# A helical minibinder for a ubiquitin-like protein

A surface that mixes exposed hydrocarbon with charged side chains and backbone polar groups poses a double problem: a partner must cover the nonpolar parts while compensating any polar group that it strips of water. The site studied here, on a ubiquitin-like domain-containing protein from Bursaphelenchus, was such a surface.

Target sequence: MKLLTPESLWNQQEHLEPTVKVPLYLRLPTDDIIRFSLFENQTIRPIYDVMTHQGLSLLDHKLLLQNPHCELEISRSTANMTLYELNIRPNEVIHVIRC

Starting minibinder: SREEAIELILDIAFNIYMQSDFRINPGSKDAKERFKILKKSLTKIIEMLNKGGDLDKVVNMLRSLTKEYIKNPDIKRKILELVDKLEKMVKALN

The predicted pose of the binder on its target:
């Protein structure tokens, strides 16, 4: 069994060197829209934070991305993917959908 | 299998961490202290997994953490359902 690190649970990006800032929109199941920006080399964990602040269960939702159009599972592994890795473009509208 | 149980443990721990009530006001002194305690508890669970520790104890630790750190009743219920699934898996390993 591979050695497990606790840091994988809470994101190790404390010393992140800022890169391109990406403005984006999160559309909730209520059709409310939340506007914010993340750095391109930042993981998408803040999107999950926004969802939980809105009272949405991470276990009952997924994200709908547009480039390419696909559903992204909300999970431990996807939480570590960066905006760059997911090809999230400036001003993209990411939809939170119930599953 | 023990590997499947470990993956579920990590998923539960992830959800406890990401959906904890103190993340709403992360800058307050109380939130910082509660967050430090949660991280310490989750770190202990990971250390137990690396040492081949008692999974029944991990189940109990996860249940207690869920009750303490998750205030939203719908989210708490769903995480506790995962803990119950884990408990069945762990019992099947014995």
């Amino acid at each position: 069994m591979k050695l497990l690190t606790p840091e994988s649970l809470w994101n190790q990006q404390e010393h992140l060197e800022p890169t391109v800032k990406v403005p984006l929109y999160l559309r909730l199941p209520t059709d409310d829209i939340i506007r914010f920006s993340l750095f391109e080399n930042q993981t998408i964990r803040p999107i999950y934070d926004v969802m939980t602040h809105q009272g949405l269960s991470l276990l009952d939702h997924k994200l709908l991305l547009q480039n390419p159009h696909c559903e992204l599972e909300i999970s431990r592994s996807t939480a570590n993917m960066t905006l760059y890795e997911l090809n999230i473009r400036p001003n993209e509208v990411i939809h939170v959908i119930r599953c | 299998s023990r590997e499947e149980a470990i993956e579920l443990i990590l998923d539960i721990a992830f959800n406890i961490y990401m959906q904890s009530d103190f993340r709403i006001n992360p800058g307050s002194k109380d939130a910082k202290e509660r967050f430090k305690i949660l991280k310490k508890s989750l770190t202990k669970i990971i250390e137990m997994l690396n040492k081949g520790g008692d999974l029944d104890k991990v189940v109990n630790m996860l249940r207690s953490l869920t009750k303490e750190y998750i205030k939203n009743p719908d989210i708490k219920r769903k995480i506790l359902e995962l803990v119950d699934k884990l408990e069945k898996m762990v019992k099947a390993l014995n």

All structures and outcomes below were predicted by computation, and none was tested in the laboratory. A script made each mutant from the best design so far, called the incumbent.

At the start, the binder's first helix formed salt bridges from Glu7 and Asp11 to target Arg76, with its Phe14 alongside. The second helix lay against the target's N-terminal stretch, from Leu3 to Trp10, and the fourth reached target Ser57, Leu59 and Asp60.

The mutation Q19E, in the first helix, raised predicted affinity and was kept. Gln19 had rested against target Thr52 and Leu58, hydrogen bonding to the Leu58 backbone. Glutamate preserved the interactions with Leu58 and exchanged Thr52 for a hydrogen bond to target Ser57, while binder Arg23 and Ile24 took up Thr52. A carboxylate accepts hydrogen bonds at both oxygens, which probably suited the donors of this target loop.

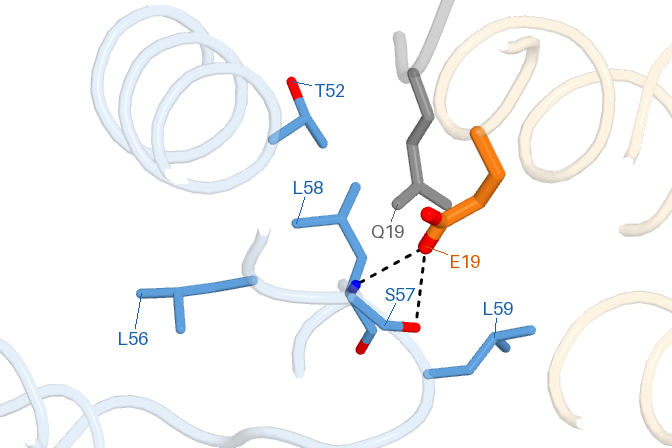
Q19E, with the old side chain gray, the new one orange, and target Thr52 and Leu56 through Leu59 blue. Only one of the repeated predictions is pictured each time, with dashes for its possible hydrogen bonds; a bond that most other predictions lack is treated as absent in the text.

N15W, a turn away, made predicted binding stronger and joined the incumbent. Asparagine had touched only target Leu59, whereas tryptophan spanned Leu58, Leu59 and Ile74, plausibly burying a nonpolar patch that a small amide could not. Elsewhere, binder Glu19 gained a hydrogen bond to the target Leu59 backbone, and binder Phe35 met target Trp10.

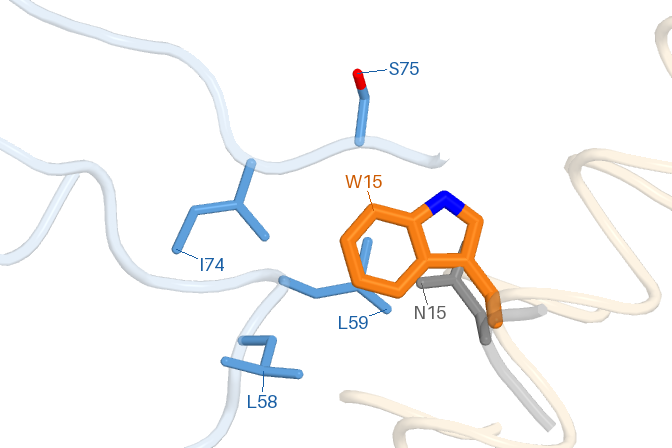
N15W beside target Leu58, Leu59, Ile74 and Ser75.

D21Q, in the loop after the first helix, was computed to be unfavorable. Aspartate had made no lasting contact, and glutamine formed hydrogen bonds to target Asp49 and Thr52. However, binder Arg23 lost its salt bridge and hydrogen bond to those same residues, so the new bonds may have displaced better ones.

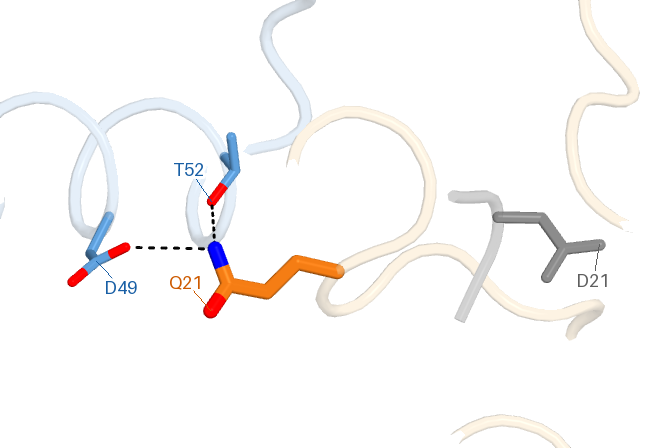
D21Q near target Asp49 and Thr52, with the old binder laid onto the new pose.

The double mutant F22I and K40S was less likely to bind, by the model. Neither the loop position 22 nor position 40 in the second helix engaged the target steadily, before or after. Binder Phe35 parted from target Trp10, suggesting an indirect effect.

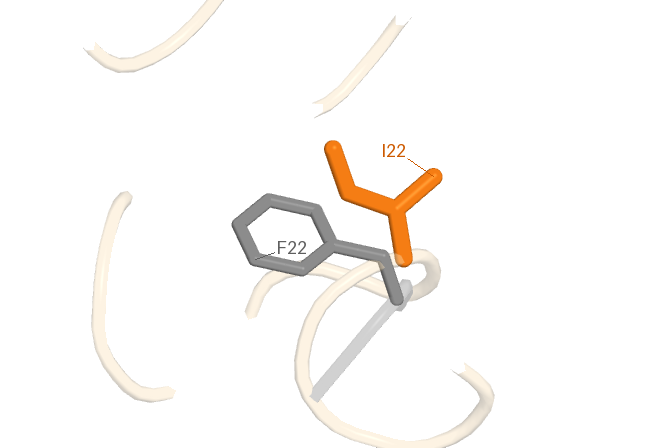
F22I in the mutant with K40S, with no target residue near enough to draw.

With F22I alone, predicted affinity fell sharply. Position 22 again had no steady partner, but binder Ile6 left target Met1 and binder Phe35 left target Trp10. The aromatic ring at position 22 may have supported the binder's own structure, although the contacts did not explain so large a loss.

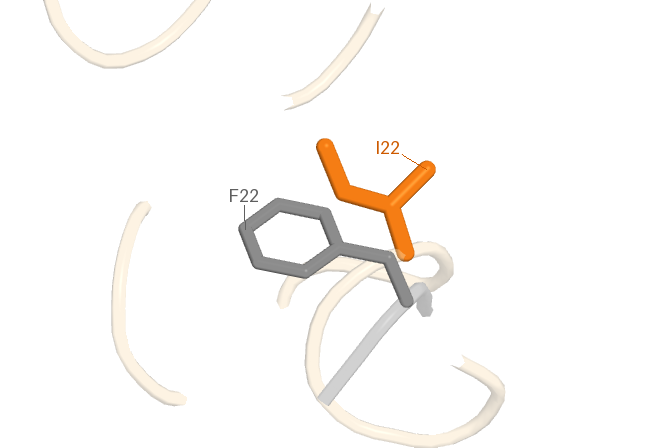
F22I alone, with no target residue near enough to draw.

T43A, in the second helix, made predicted binding much weaker. Alanine still touched target Pro6, as threonine had, but binder Phe35 lost target Trp10 and binder Glu19 no longer packed against target Leu58. The bulk of threonine perhaps helped to seat the helix.

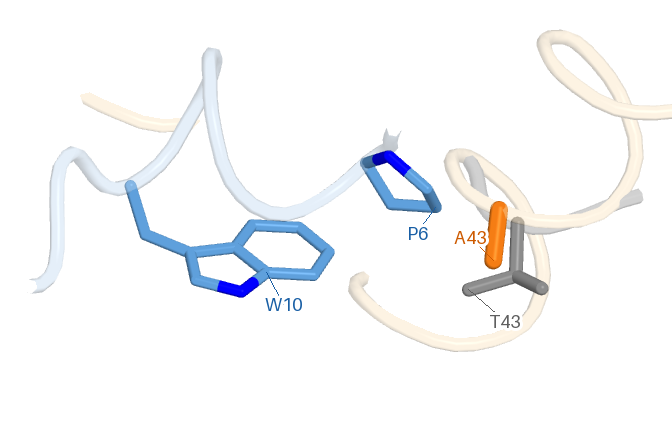
T43A beside target Pro6 and Trp10.

N25R combined with T43A was computed to be strongly unfavorable. Loop position 25 held no target residue as either asparagine or arginine. Binder Ala43 stayed on target Pro6, and binder Phe35 again lost target Trp10, so the arginine appeared to offer no rescue.

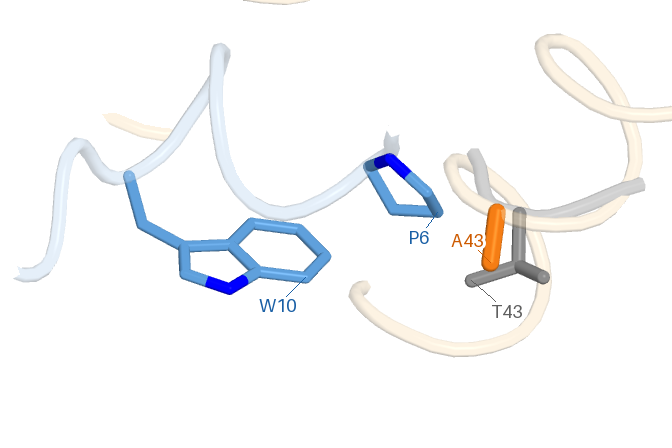
T43A in the mutant with N25R, beside target Pro6 and Trp10.

The reversion E19Q lowered predicted affinity. Glutamine hydrogen bonded to target Thr52 and the backbones of Leu56 and Leu58, but gave up glutamate's bonds to Ser57 and the Leu59 backbone. This supported the inference that the target loop preferred a charged acceptor to a neutral amide of the same size.

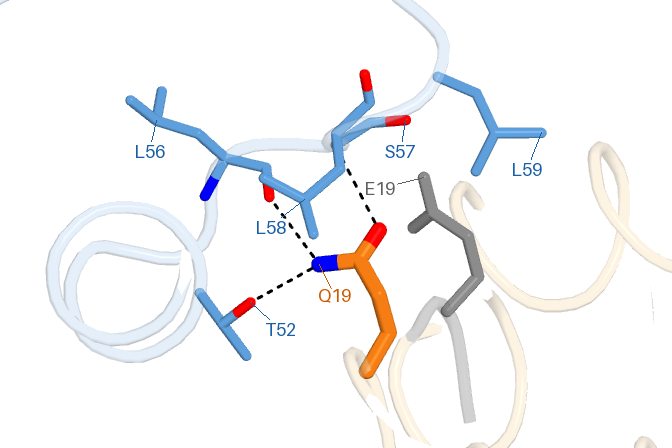
E19Q beside target Thr52 and Leu56 through Leu59.

F22I with S28T weakened predicted binding. Neither loop position had a persistent target contact in either form, yet binder Ile6, Phe35 and Leu42 lost target Met1, Trp10 and Leu9, respectively. Every mutant bearing Ile22 thus fell behind the incumbent, although the contacts did not show why the pairs suffered less than F22I alone.

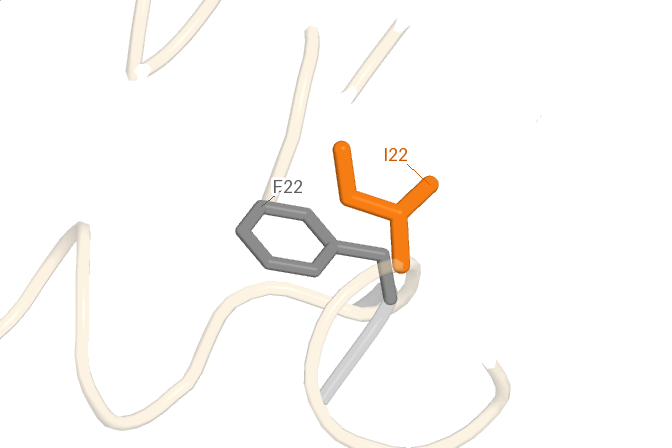
F22I in the mutant with S28T, with no target residue near enough to draw.

F14W with I46V was more likely to bind, by the model, and became the incumbent. Binder Trp14 retained phenylalanine's contacts with target Ser75, Arg76 and Ala79 and extended to Leu9 and Tyr48. In the second helix, the smaller Val46 kept target Leu4 and Pro6 but released Thr5 and Leu9. The larger ring may have helped by bridging separate parts of the site, but neither mutation was tried alone, so the gain belonged to the pair.

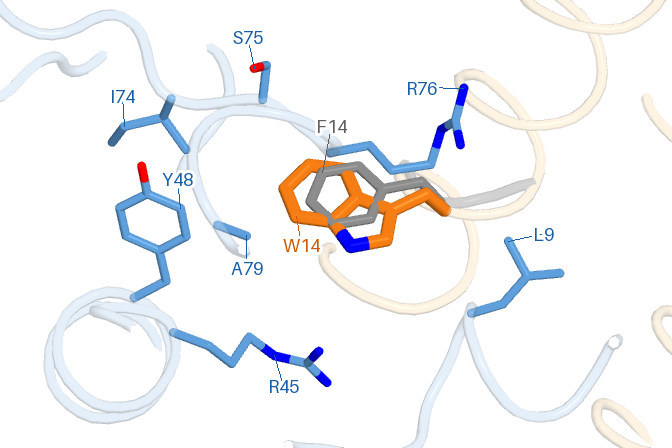
F14W among target Leu9, Tyr48, Ser75, Arg76 and Ala79.

I6F left predicted affinity about unchanged and was not adopted. Near the start of the first helix, isoleucine had only grazed target Leu4, and phenylalanine lay against target Met1. Contact with the very end of a chain, which is often mobile, may have been worth little.

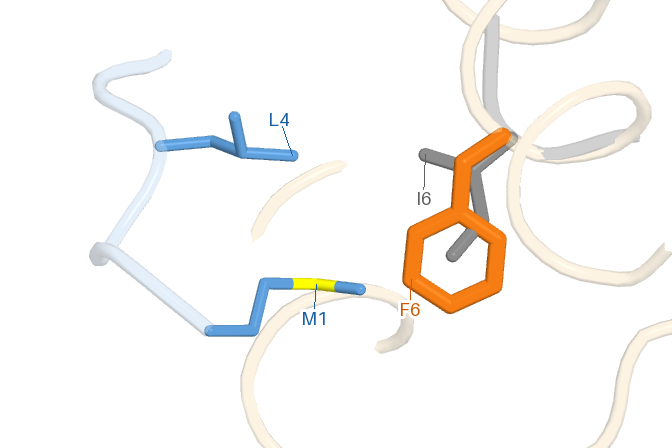
I6F near target Met1 and Leu4.

I79F, in the fourth helix, was computed to be unfavorable. Both side chains lay against target Leu59, and no other contact changed to explain the result. The rigid ring may have fitted less well beside a leucine already covered by binder Trp15 and Ile75.

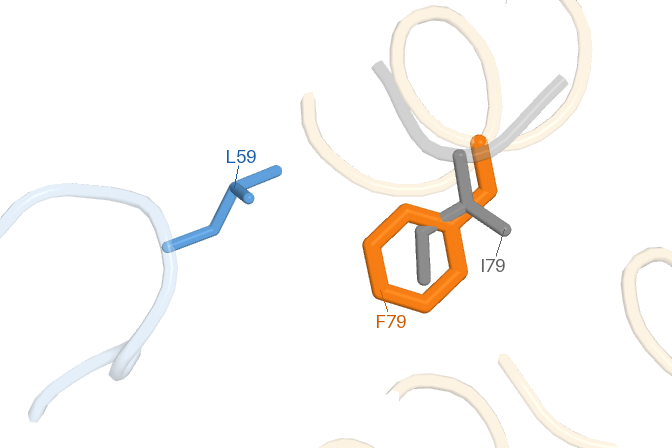
I79F against target Leu59.

With W14F and R23K together, predicted affinity fell steeply. Phenylalanine at position 14 no longer reached target Leu9 or Tyr48. Lysine preserved the salt bridge to target Asp49 and escaped the like charge of target Arg45, but lost arginine's hydrogen bond and packing with Thr52. Both changes removed the reach of a broad, flat group, and their shares of the loss could not be separated.

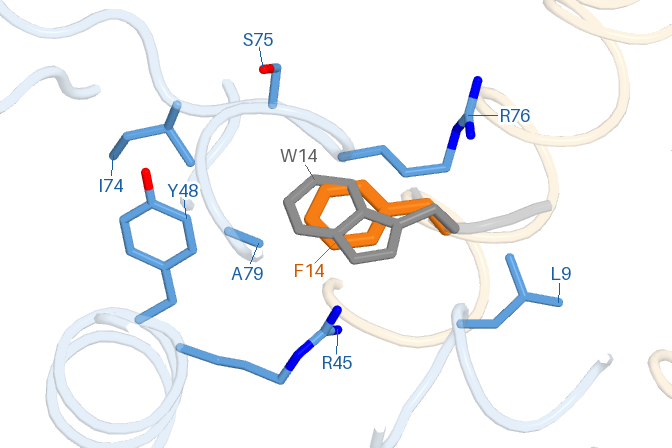
W14F among target Leu9, Tyr48, Ser75, Arg76 and Ala79.

The mutant carrying E7D and E19P was far less likely to bind, by the model. Binder Asp7 maintained the salt bridge to target Arg76, whereas Pro19 lost glutamate's entire hold on target Ser57, Leu58 and Leu59. Proline has no side-chain acceptor and tends to distort helices, making it the likelier cause, though it was not tested alone.

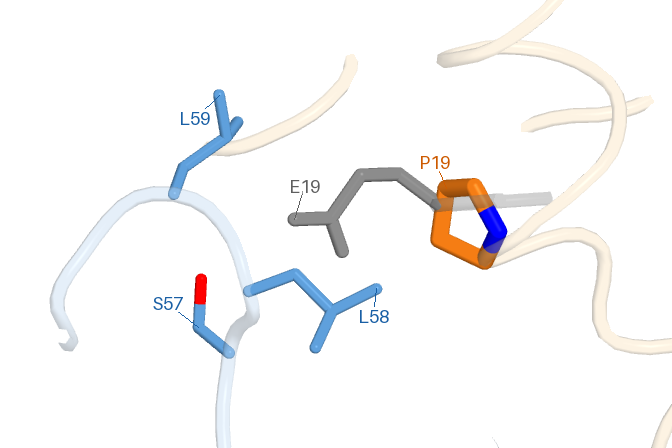
E19P beside target Ser57, Leu58 and Leu59.

L10Y with L49F gave weaker predicted binding. In the first helix, Tyr10 added contacts with target Thr5 and Leu9 and a hydrogen bond to the Leu4 backbone. In the second, Phe49 and Val46 came away from target Leu4, and Asn50 lost its own bond to that backbone. Either ring, or both, may have crowded the second helix off this stretch.

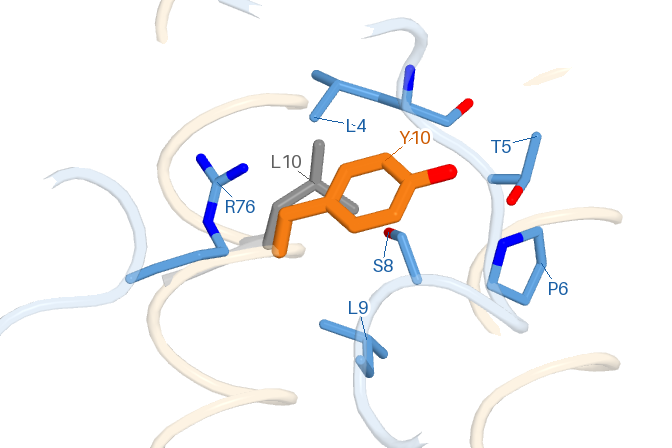
L10Y beside target Leu4, Thr5, Leu9 and Arg76.

Predicted affinity fell with L8F and F35L. Binder position 8 made no lasting target contact in either form, while leucine at position 35 lost phenylalanine's contact with target Trp10. Loss of that aromatic pairing was a plausible cause, though Phe8 might also have disturbed the binder's fold.

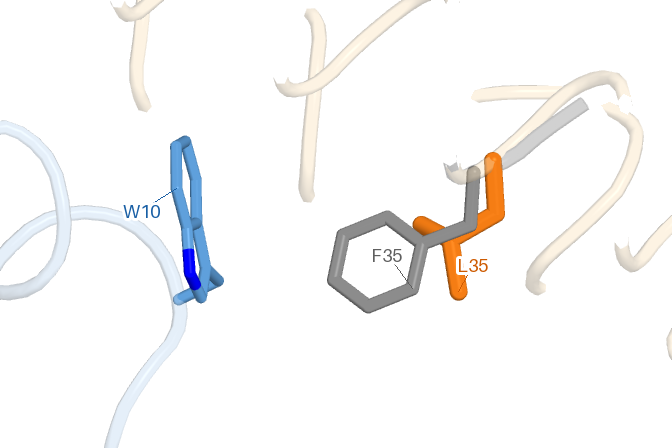
F35L near target Trp10.

K78Q, in the fourth helix, was computed to be unfavorable. Lysine had only brushed target Leu59 and Asp60, and glutamine formed a hydrogen bond to Asp60. However, binder Asp74 now lay close to that acidic residue, suggesting that lysine's positive charge had been useful even without a steady salt bridge.

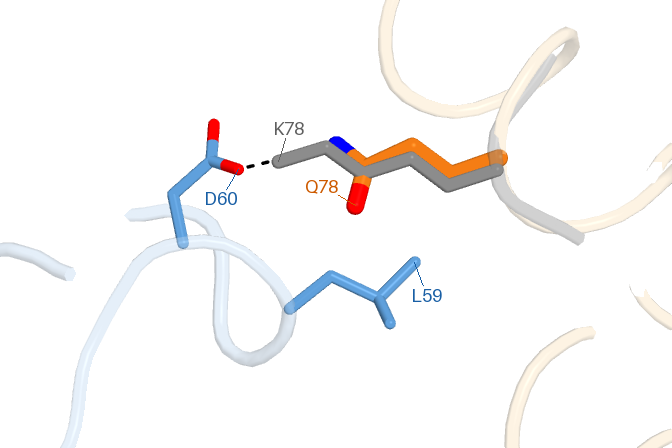
K78Q near target Leu59 and Asp60.

W15L together with E19Q made predicted binding weaker. Leucine kept target Leu59 but lost Leu58 and Ile74, and glutamine again forfeited the bond to the Leu59 backbone. Since E19Q had lowered predicted affinity by itself, the cost of the smaller side chain at position 15 remained uncertain.

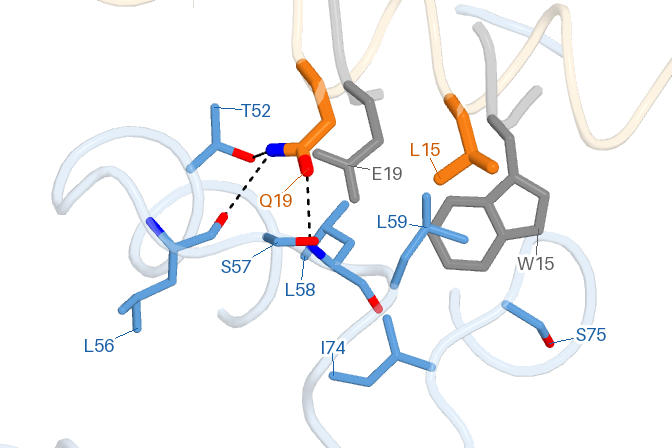
W15L and E19Q near target Thr52, Ser57, Leu58, Leu59 and Ile74.

The L10D mutant was less likely to bind, by the model. Aspartate still touched target Leu4 and Arg76 but formed no salt bridge with the arginine. Binder Ala13 lost target Leu9, while binder Leu49 lost its packing and Asn50 its hydrogen bond with target Leu4. A carboxylate was probably costly to dehydrate in this largely nonpolar setting.

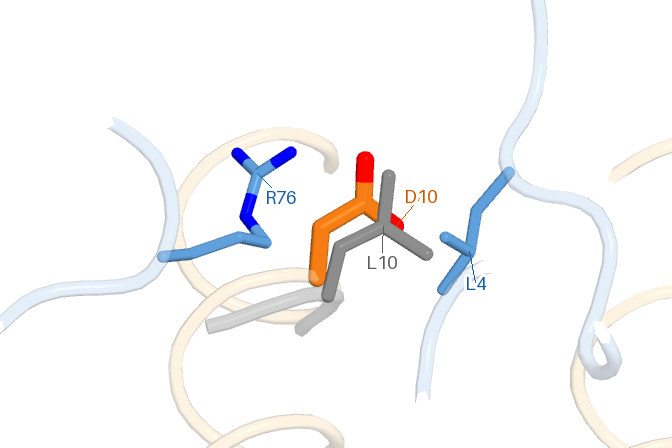
L10D beside target Leu4 and Arg76.

The best design overall carried Q19E, N15W, F14W and I46V. Its predicted binding was much stronger than that of the starting minibinder, and its interface was modelled with confidence.

Final sequence: SREEAIELILDIAWWIYMESDFRINPGSKDAKERFKILKKSLTKIVEMLNKGGDLDKVVNMLRSLTKEYIKNPDIKRKILELVDKLEKMVKALN

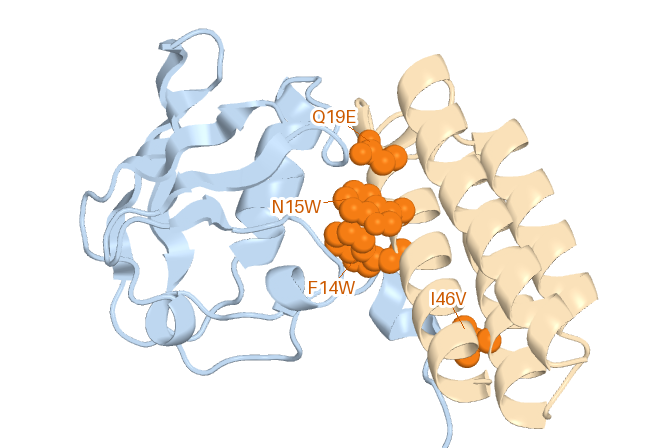
The final complex, with the target pale blue, the binder pale orange and the side chains changed from the start as orange spheres.

The predictions favored a first helix that combined broad aromatic surfaces with well-placed acids. Binder Trp15 covered target Leu58, Leu59 and Ile74, and binder Glu19 bonded to the backbone of those leucines. Binder Trp14, favored in company with Val46, spanned target Leu9, Tyr48 and the region around Arg76, whose charge was met by acids at binder positions 7 and 11. Around this center, the predictions favored keeping binder Leu10, Leu49 and Asn50 on target Leu4, binder Thr43 on target Pro6 and binder Ile79 on target Leu59, with a positive charge at position 78 near target Asp60. Less direct evidence supported binder Arg23 at target Asp49 and Thr52, and binder Phe35 at target Trp10.

The binder changes to avoid, by the model, were glutamine at 19, 21 or 78, aspartate at 10, isoleucine at 22, alanine at 43, phenylalanine at 79 and probably proline at 19. New hydrogen bonds did not reliably raise predicted affinity when they displaced existing ones, and a residue with no steady target contact was not necessarily free to change.